Student: The target is a type II toxin-antitoxin system RelE/ParE family toxin from Alphaproteobacteria: MPLEILRSPAAEADLFDIWAFIAEDSVSAADRHLRRLMEVLHTLAAAPAMGRERGELAPGLRSFPVGNYALYYRIEGNSLILVRALNAARQAEPDLFID

The starting binder is a nanobody, numbered sequentially rather than by an antibody scheme: QVQLQESGGGLVQAGGSLRLSCAVSGSISSIFVYGWYRQAPGKQREFVASILGESNPKYRDSVKGRFTISRDNAKNTVYLQMNSLKPEDTAVYYCNADDFLGPFFGEGLPYWGQGTQVTVSS

Predicted structure:
């Protein structure tokens, strides 16, 4: 039984930023990319241990790469919480996962 | 269940300003993203500006600094303030509303207005 997917306000803003960046060139490509990210998120909800443990960034944090981006999430009870969605080339630091 | 009505388009000289309005009515409680798109003849519809929630605006680079998207929640109206207009801004402008992630979680449908013509003469 897959976990319920929840999204932090920061994660929603991240997804919007990703969409807007791509949409400048093509709205259909932006929509397709967001669909791919959400499909991966659903896969993680069914198998949450697939992501790499990133306890060095925040307690319980996991990450999973999707193309040029990485999804950062944690498990709380019966929920998968998407914490951030960031460009994979960006150096991840603990201050990105506070709040 | 949601209706969008654009207004404020027209003919303006280059360098001029226009303010587009999008009146939103109906069951809007699940709508989180409002946006403006434009389509010139023979071209694909392109993103212009969007706002997530109450205060997170995004713009295409070519309009950044000239256009401002805003919301008036008391009036259920979305605005696009267009300054320093150029002939290449000539297009039909469409208002859009969506639960940005809803279609991927089985919620919400995108809603579109009918469009308003903006013509910028050189």
């Amino acid at each position: 039984m897959p976990l319920e997917i929840l999204r932090s306000p920061a994660a929603e803003a991240d997804l919007f930023d990703i969409w807007a960046f791509i949409a400048e060139d093509s709205v259909s490509a932006a929509d397709r990319h967001l669909r791919r990210l959400m499909e991966v998120l659903h896969t993680l909800a069914a198998a949450p241990a697939m992501g790499r443990e990133r306890g060095e960034l925040a307690p319980g944090l996991r990450s999973f790469p999707v193309g040029n981006y990485a999804l950062y999430y944690r498990i709380e009870g019966n929920s998968l919480i998407l914490v951030r969605a960031l460009n994979a080339a960006r150096q991840a630091e603990p201050d990105l996962f506070i709040d | 269940q949601v209706q969008l009505q654009e207004s404020g388009g027209g003919l303006v000289q280059a360098g001029g300003s226009l303010r587009l309005s999008c009146a939103v009515s109906g069951s809007i409680s699940s709508i989180f993203v409002y946006g403006w798109y434009r389509q010139a003849p023979g071209k694909q519809r392109e993103f212009v500006a969007s706002i997530l929630g109450e205060s997170n605006p995004k713009y295409r680079d070519s309009v950044k600094g000239r256009f401002t998207i805003s919301r008036d929640n008391a009036k259920n109206t979305v605005y696009l303030q267009m300054n320093s207009l150029k002939p290449e801004d000539t297009a039909v402008y469409y208002c859009n509303a969506d639960d940005f992630l809803g279609p991927f979680f089985g919620e919400g449908l995108p809603y579109w207005g009918q469009g308003t013509q903006v013509t910028v003469s050189s």

Where do they meet?

Tutor: Mostly along the target's helices. The binder's CDR2 sits against target Phe16 and Asp17, its framework covers target Trp19, Ala23, Glu24 and Val27, and CDR3 reaches a hydrophobic patch around target Leu15, Leu34 and Met38. None of these binders has been made or assayed; all structures and outcomes are predictions.

Student: Call the best design so far the template. How does Lys58→Met/Phe104→Leu compare with it?

Tutor: It is predicted to bind worse, with no reliable pose. Methionine cannot keep Lys58's salt bridge to target Asp17, and leucine offers less surface to target Leu34, Arg35 and Met38. Either could be responsible.

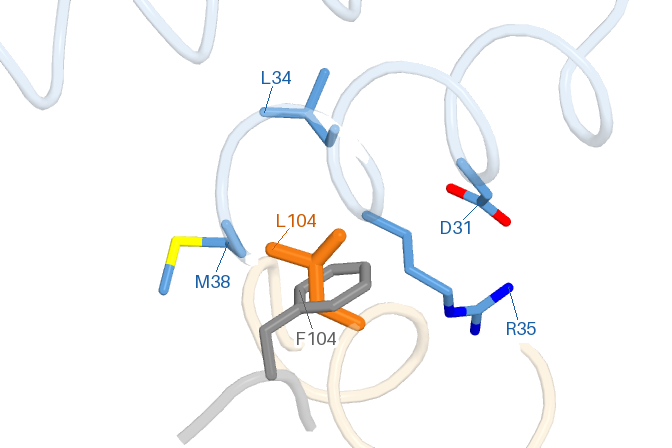
Phe104→Leu beside target Asp31, Leu34, Arg35 and Met38, with the old side chain gray, the new orange and target residues blue. Each close-up shows one of several predicted models, with close polar atoms joined by dashes; the text follows the consensus of the predictions, so the two can differ.

Student: Is Leu109→Gly/Pro110→Ala a tighter or looser binder?

Tutor: Neither; predicted affinity is about the same, so the template stays. Neither original CDR3 residue steadily touches the target, though the variant's own placement is uncertain.

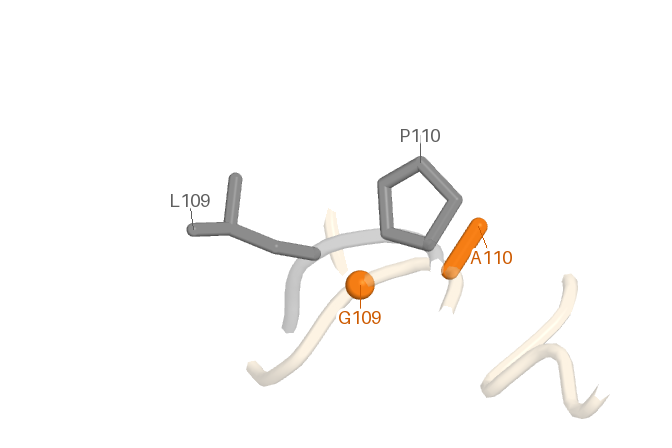
Leu109→Gly/Pro110→Ala, with no target residue close enough to draw.

Student: Is binding preserved, improved or reduced after Phe100→Ala?

Tutor: Reduced, in the prediction, and no dependable pose emerges. This CDR3 ring lies against target Leu15, Phe16, Trp19 and Leu34, a hydrophobic space that alanine's methyl group probably cannot fill.

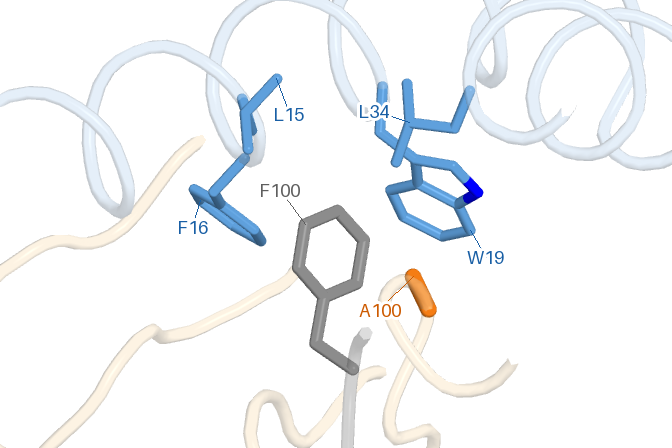
Phe100→Ala beside target Leu15, Phe16, Trp19 and Leu34.

Student: How does Leu52→Arg/Phe104→Tyr compare?

Tutor: Modelled binding is worse, and the pose is unresolved. CDR2's Leu52 rests on target Phe16, and Phe104 against target Leu34, Arg35 and Met38. Added charge or polarity may suit these largely greasy contacts poorly.

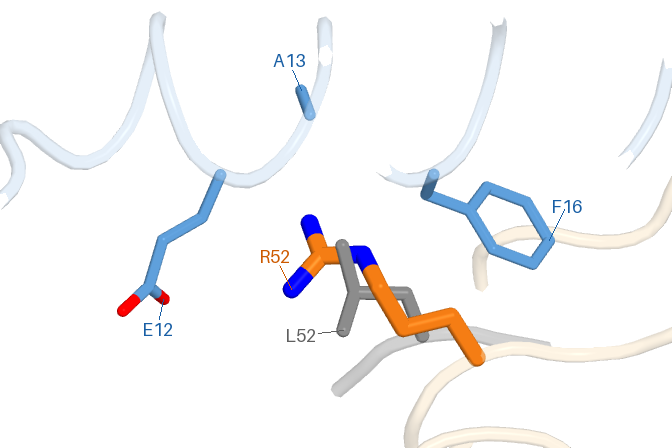
Leu52→Arg beside target Glu12, Ala13 and Phe16.

Student: Is Asn56→Tyr tighter or looser?

Tutor: Tighter, by prediction, and it becomes the template. In CDR2, asparagine touches only target Phe16. Tyrosine also reaches target Ala13 and Asp17, hydrogen-bonding to the latter, so it plausibly adds both packing and a polar anchor.

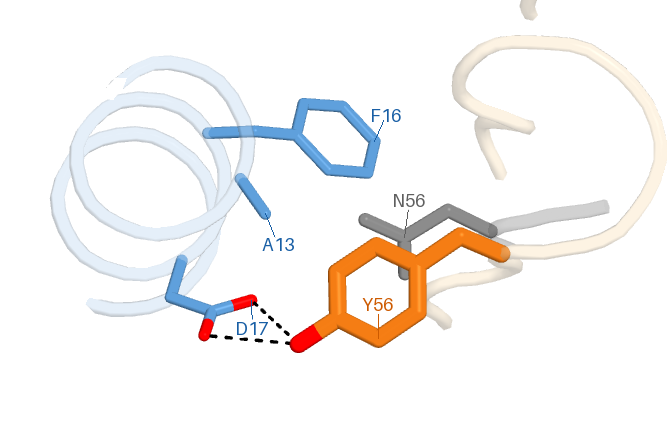
Asn56→Tyr beside target Ala13, Phe16 and Asp17.

Student: What does Ser50→Glu do to binding?

Tutor: It reduces predicted binding. CDR2's small serine sits against target Phe16, whereas glutamate finds no steady partner. The binder shifts, losing framework contacts with target Trp19 and Val27 while gaining others elsewhere. A larger, charged residue probably fits badly here.

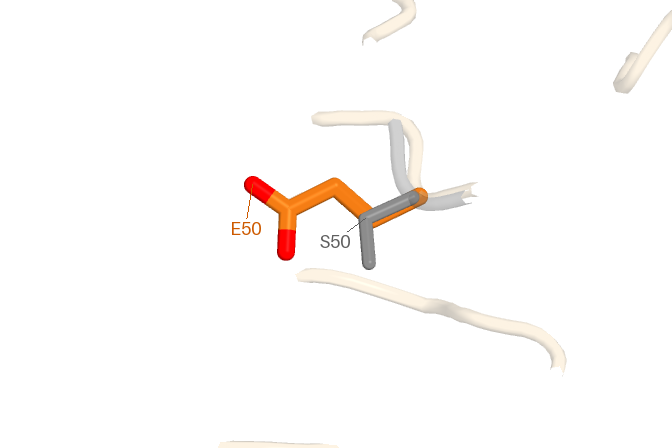
Ser50→Glu, with the old binder laid onto the new pose and no target residue close enough to draw.

Student: How does Leu52→Phe/Phe104→Gln fare?

Tutor: It is predicted to bind far worse, without a credible pose. Phenylalanine might crowd target Ala13 and Phe16, which Leu52 touches, while glutamine removes a ring from the hydrophobic patch. Their effects cannot be separated.

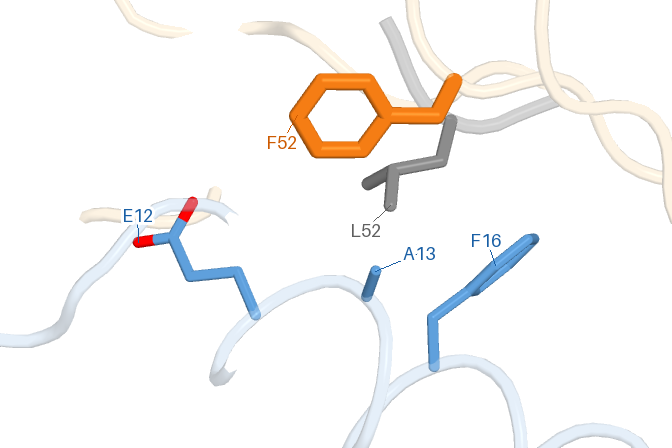
Leu52→Phe, laid onto the earlier pose, beside target Glu12, Ala13 and Phe16.

Student: Is Tyr56→Ser tighter or looser?

Tutor: Far looser, as modelled, with no settled placement. Serine is probably too short to replace tyrosine's contacts with target Ala13, Phe16 and Asp17, despite also carrying a hydroxyl.

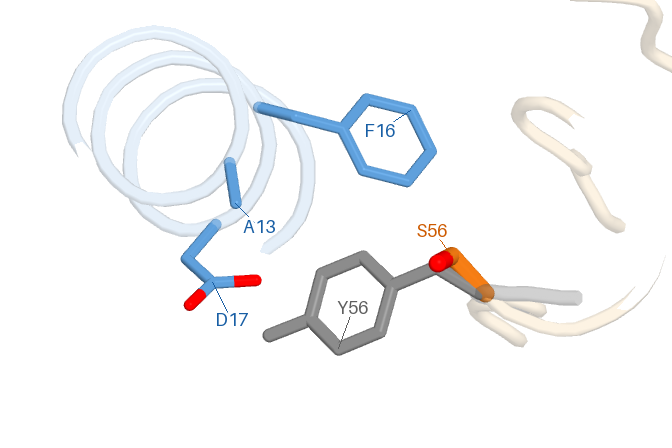
Tyr56→Ser, laid onto the earlier pose, beside target Ala13, Phe16 and Asp17.

Student: What happens to binding with Phe32→Leu/Tyr56→Asn?

Tutor: It is predicted to be preserved, and the template stays. Asparagine keeps target Phe16 but gives up Ala13 and Asp17, and binder Arg60 loses its hydrogen bond to target Glu24. CDR1's Leu32 just grazes target Glu12. The substitutions may offset each other.

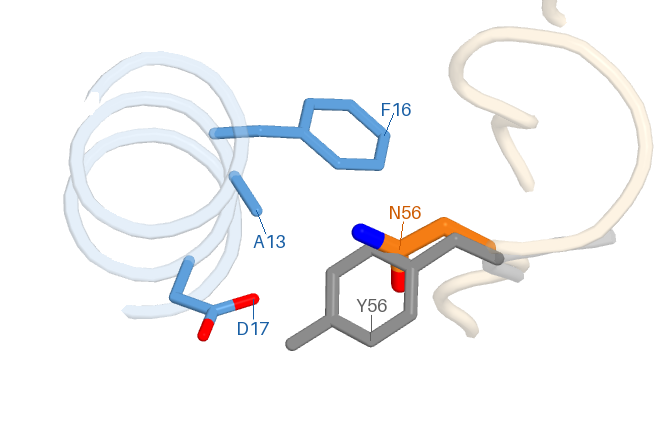
Tyr56→Asn beside target Ala13, Phe16 and Asp17.

Student: And how does Phe32→Leu alone compare?

Tutor: Predicted binding is better, making this the template and suggesting that the previous pair does cancel out. Phenylalanine has no steady target contact and leucine only brushes target Glu12, so contacts hardly explain the gain.

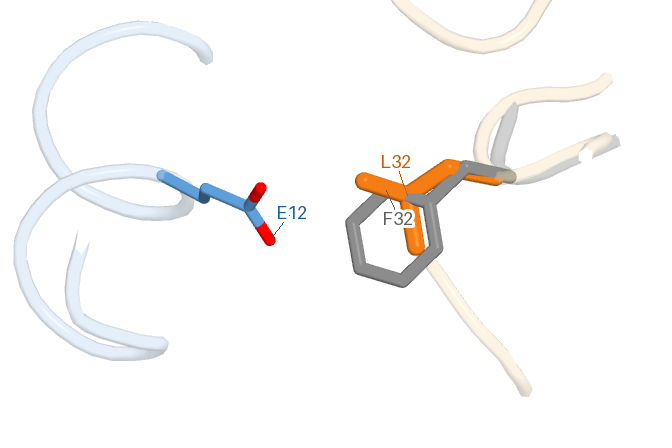
Phe32→Leu beside target Glu12.

Student: Is Ser55→Asp/Pro110→Asp tighter or looser?

Tutor: Tighter, as computed, and both carry forward. Neither position steadily contacts the target before or after. Binder Phe105 gains contact with target Arg7 while binder Phe104 leaves target Asp31, but the cause remains unclear.

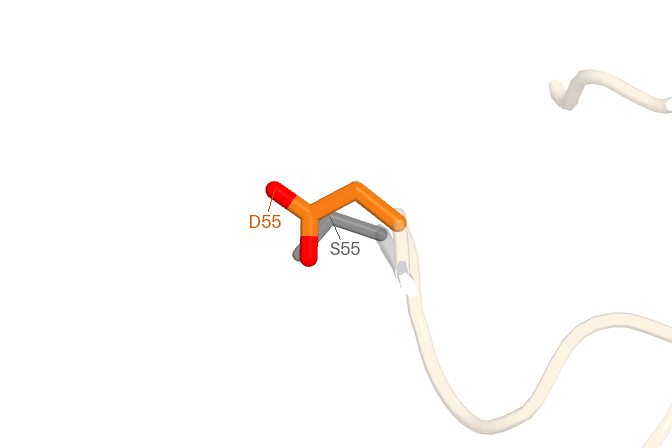
Ser55→Asp, with no target residue close enough to draw.

Student: Does Lys58→Glu preserve, improve or reduce binding?

Tutor: It greatly reduces predicted binding, leaving no reliable pose. This CDR2 lysine lies along target Phe16 and Ala20 and pairs with target Asp17. Reversing its charge probably turns attraction into repulsion.

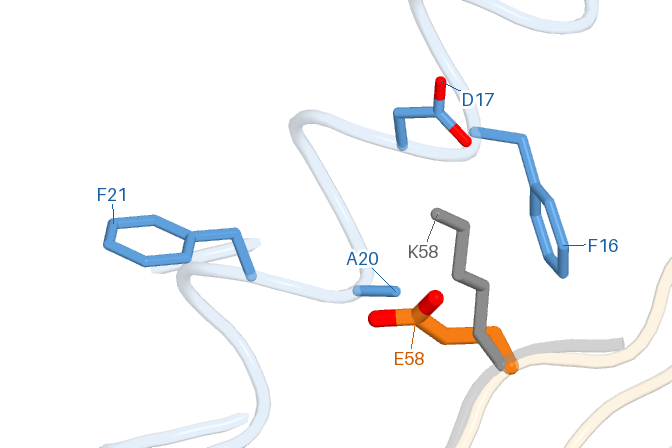
Lys58→Glu, laid onto the earlier pose, beside target Phe16, Asp17, Ala20 and Phe21.

Student: How does Glu54→Asp/Asp98→Asn compare?

Tutor: It is expected to bind better and becomes the template. One substitution shortens a CDR2 side chain and the other removes a CDR3 charge. Neither position has a steady target partner in either design, so contacts offer no explanation.

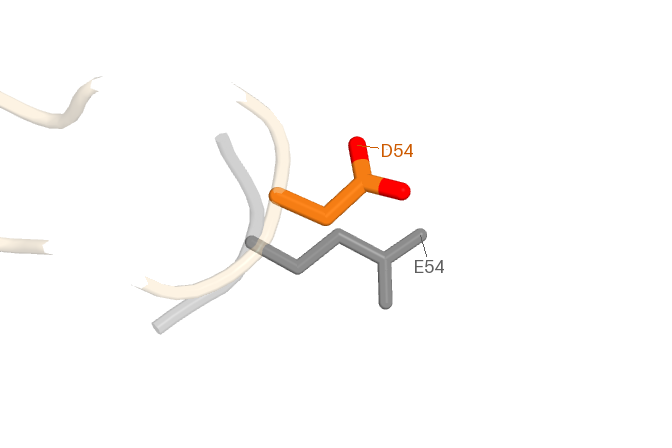
Glu54→Asp, with no target residue close enough to draw.

Student: Is Tyr56→Arg/Leu109→Tyr tighter or looser?

Tutor: Looser, by prediction. Arginine still touches target Ala13 and Phe16 and forms a salt bridge with Asp17, but binder Arg60 loses its bridge to target Glu24. Position 109 still makes no steady contact.

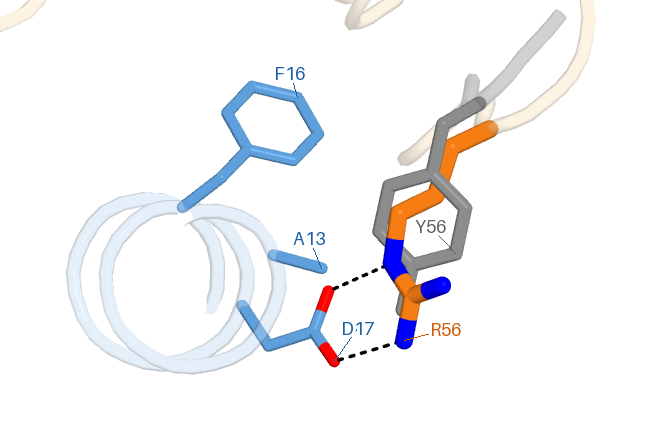
Tyr56→Arg beside target Ala13, Phe16 and Asp17.

Student: What does Ser50→Met/Lys58→Leu do to binding?

Tutor: Modelled binding falls sharply, and the pose is uncertain. Leucine cannot pair with target Asp17 as lysine does, and methionine may be too bulky for serine's place against target Phe16.

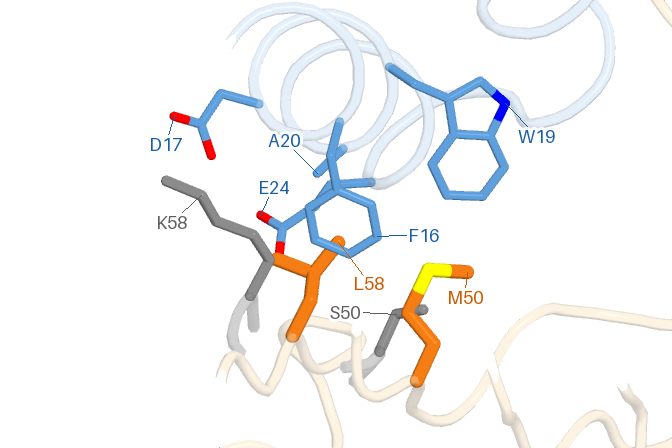
Ser50→Met/Lys58→Leu beside target Phe16, Asp17, Trp19, Ala20 and Glu24.

Student: How does Tyr56→Arg compare on its own?

Tutor: It is predicted to bind worse, even with Leu109 unchanged. A salt bridge again replaces the hydrogen bond to target Asp17, while binder Leu101 loses target Arg7. Charge pairing apparently does not make up for tyrosine's fit.

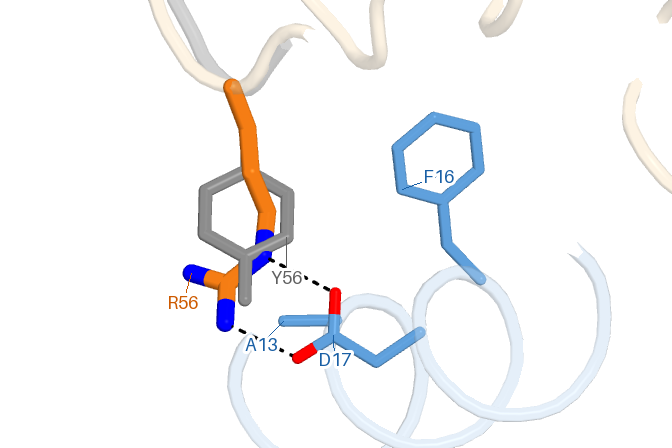
Tyr56→Arg beside target Ala13, Phe16 and Asp17.

Student: Is Phe105→Trp/Glu107→Asp tighter or looser?

Tutor: Tighter, in the prediction, and both join the template. Phe105 touches target Ile5, Arg7 and Met38; tryptophan instead lies against target Asp31, Leu34 and Arg35, with a backbone hydrogen bond to Arg35. Asp107 forms a salt bridge with that arginine, whereas Glu107 has no steady partner. Either CDR3 substitution, or both, could supply the gain.

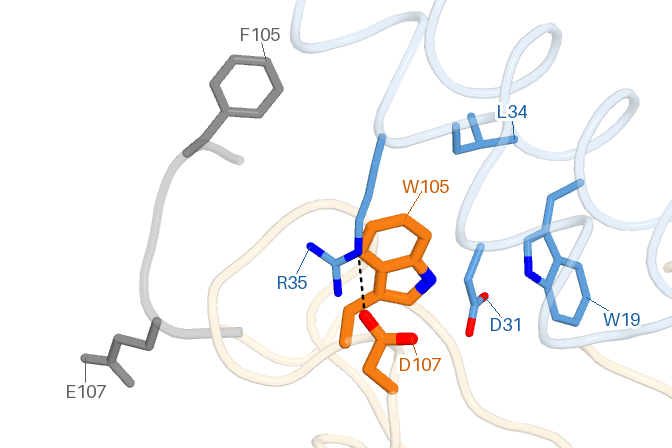
Phe105→Trp/Glu107→Asp, with the old binder laid onto the new pose, beside target Trp19, Asp31, Leu34 and Arg35.

Student: Is binding preserved, improved or reduced by Tyr56→Asn in this template?

Tutor: Preserved, as modelled, so Tyr56 stays. Asparagine again keeps only target Phe16, losing Ala13 and Asp17. Perhaps the intervening substitutions make tyrosine's extra contacts less important.

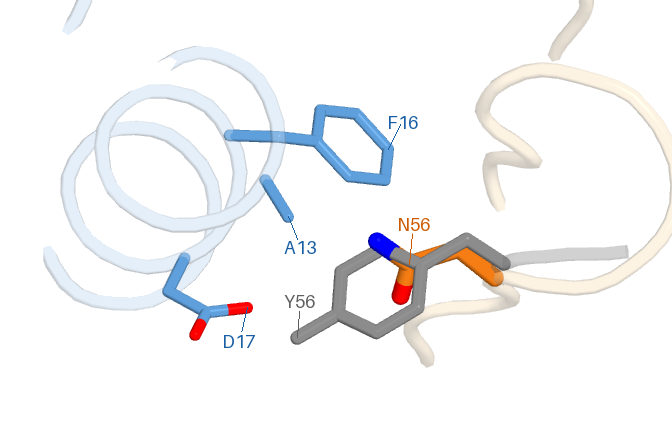
Tyr56→Asn beside target Ala13, Phe16 and Asp17.

Student: How does Lys58→Met/Leu101→Glu compare?

Tutor: Predicted binding is far worse, with no trustworthy pose. Methionine forfeits the charge pairing with target Asp17, and glutamate puts a charge where Leu101 meets target Arg7 and the hydrophobic Leu15, Leu34 and Met38. Both could hurt.

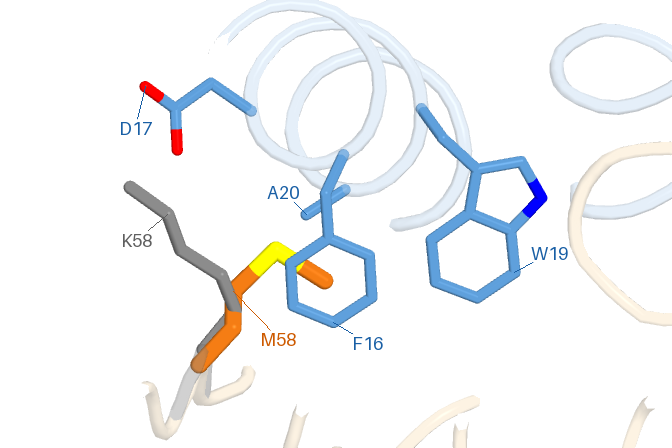
Lys58→Met, laid onto the earlier pose, beside target Phe16, Asp17, Trp19 and Ala20.

Student: Which design is best overall?

Tutor: The one carrying Phe32→Leu/Glu54→Asp/Ser55→Asp/Asn56→Tyr/Asp98→Asn/Phe105→Trp/Glu107→Asp/Pro110→Asp. It is predicted to bind far better than the start, with a confidently modelled interface.

Its sequence is: QVQLQESGGGLVQAGGSLRLSCAVSGSISSILVYGWYRQAPGKQREFVASILGDDYPKYRDSVKGRFTISRDNAKNTVYLQMNSLKPEDTAVYYCNANDFLGPFWGDGLDYWGQGTQVTVSS

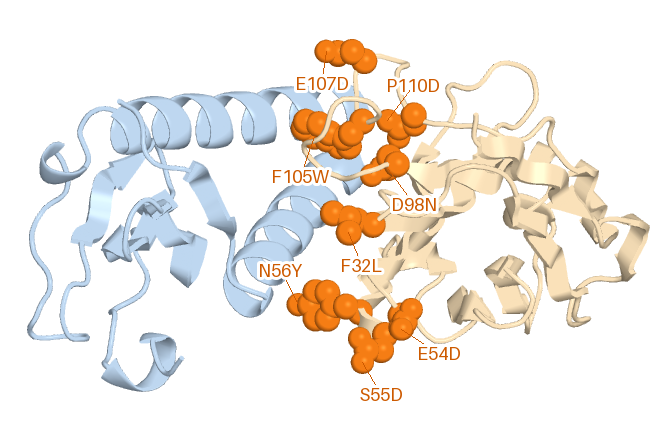
The final complex, with the target pale blue, the binder pale orange and side chains that differ from the start as orange spheres.

Student: So what does this target want from a binder?

Tutor: The predictions favor hydrophobic packing bordered by complementary charges. Around target Phe16, they favor a small Ser50, a nonpolar Leu52, an aromatic Phe100 and a positive Lys58 facing target Asp17. Tyrosine suits position 56, although asparagine matches it in the final background.

In CDR3, they favor nonpolar Leu101 on the hydrophobic patch, and the pair of aromatic Trp105 and acidic Asp107 at target Arg35. Framework Phe47 covers target Trp19 and Ala23, and framework Arg60 pairs with target Glu24, though no variant probes either. Some favored substitutions make little or no contact, so the interface does not explain everything.

The predictions argue against reversing Lys58's charge, shrinking Phe100 to alanine, glutamate at 50, and serine or arginine at 56. Neutralizing Lys58, adding charge at 52 or 101, and replacing Phe104 also look unfavorable, but that evidence comes only from paired substitutions.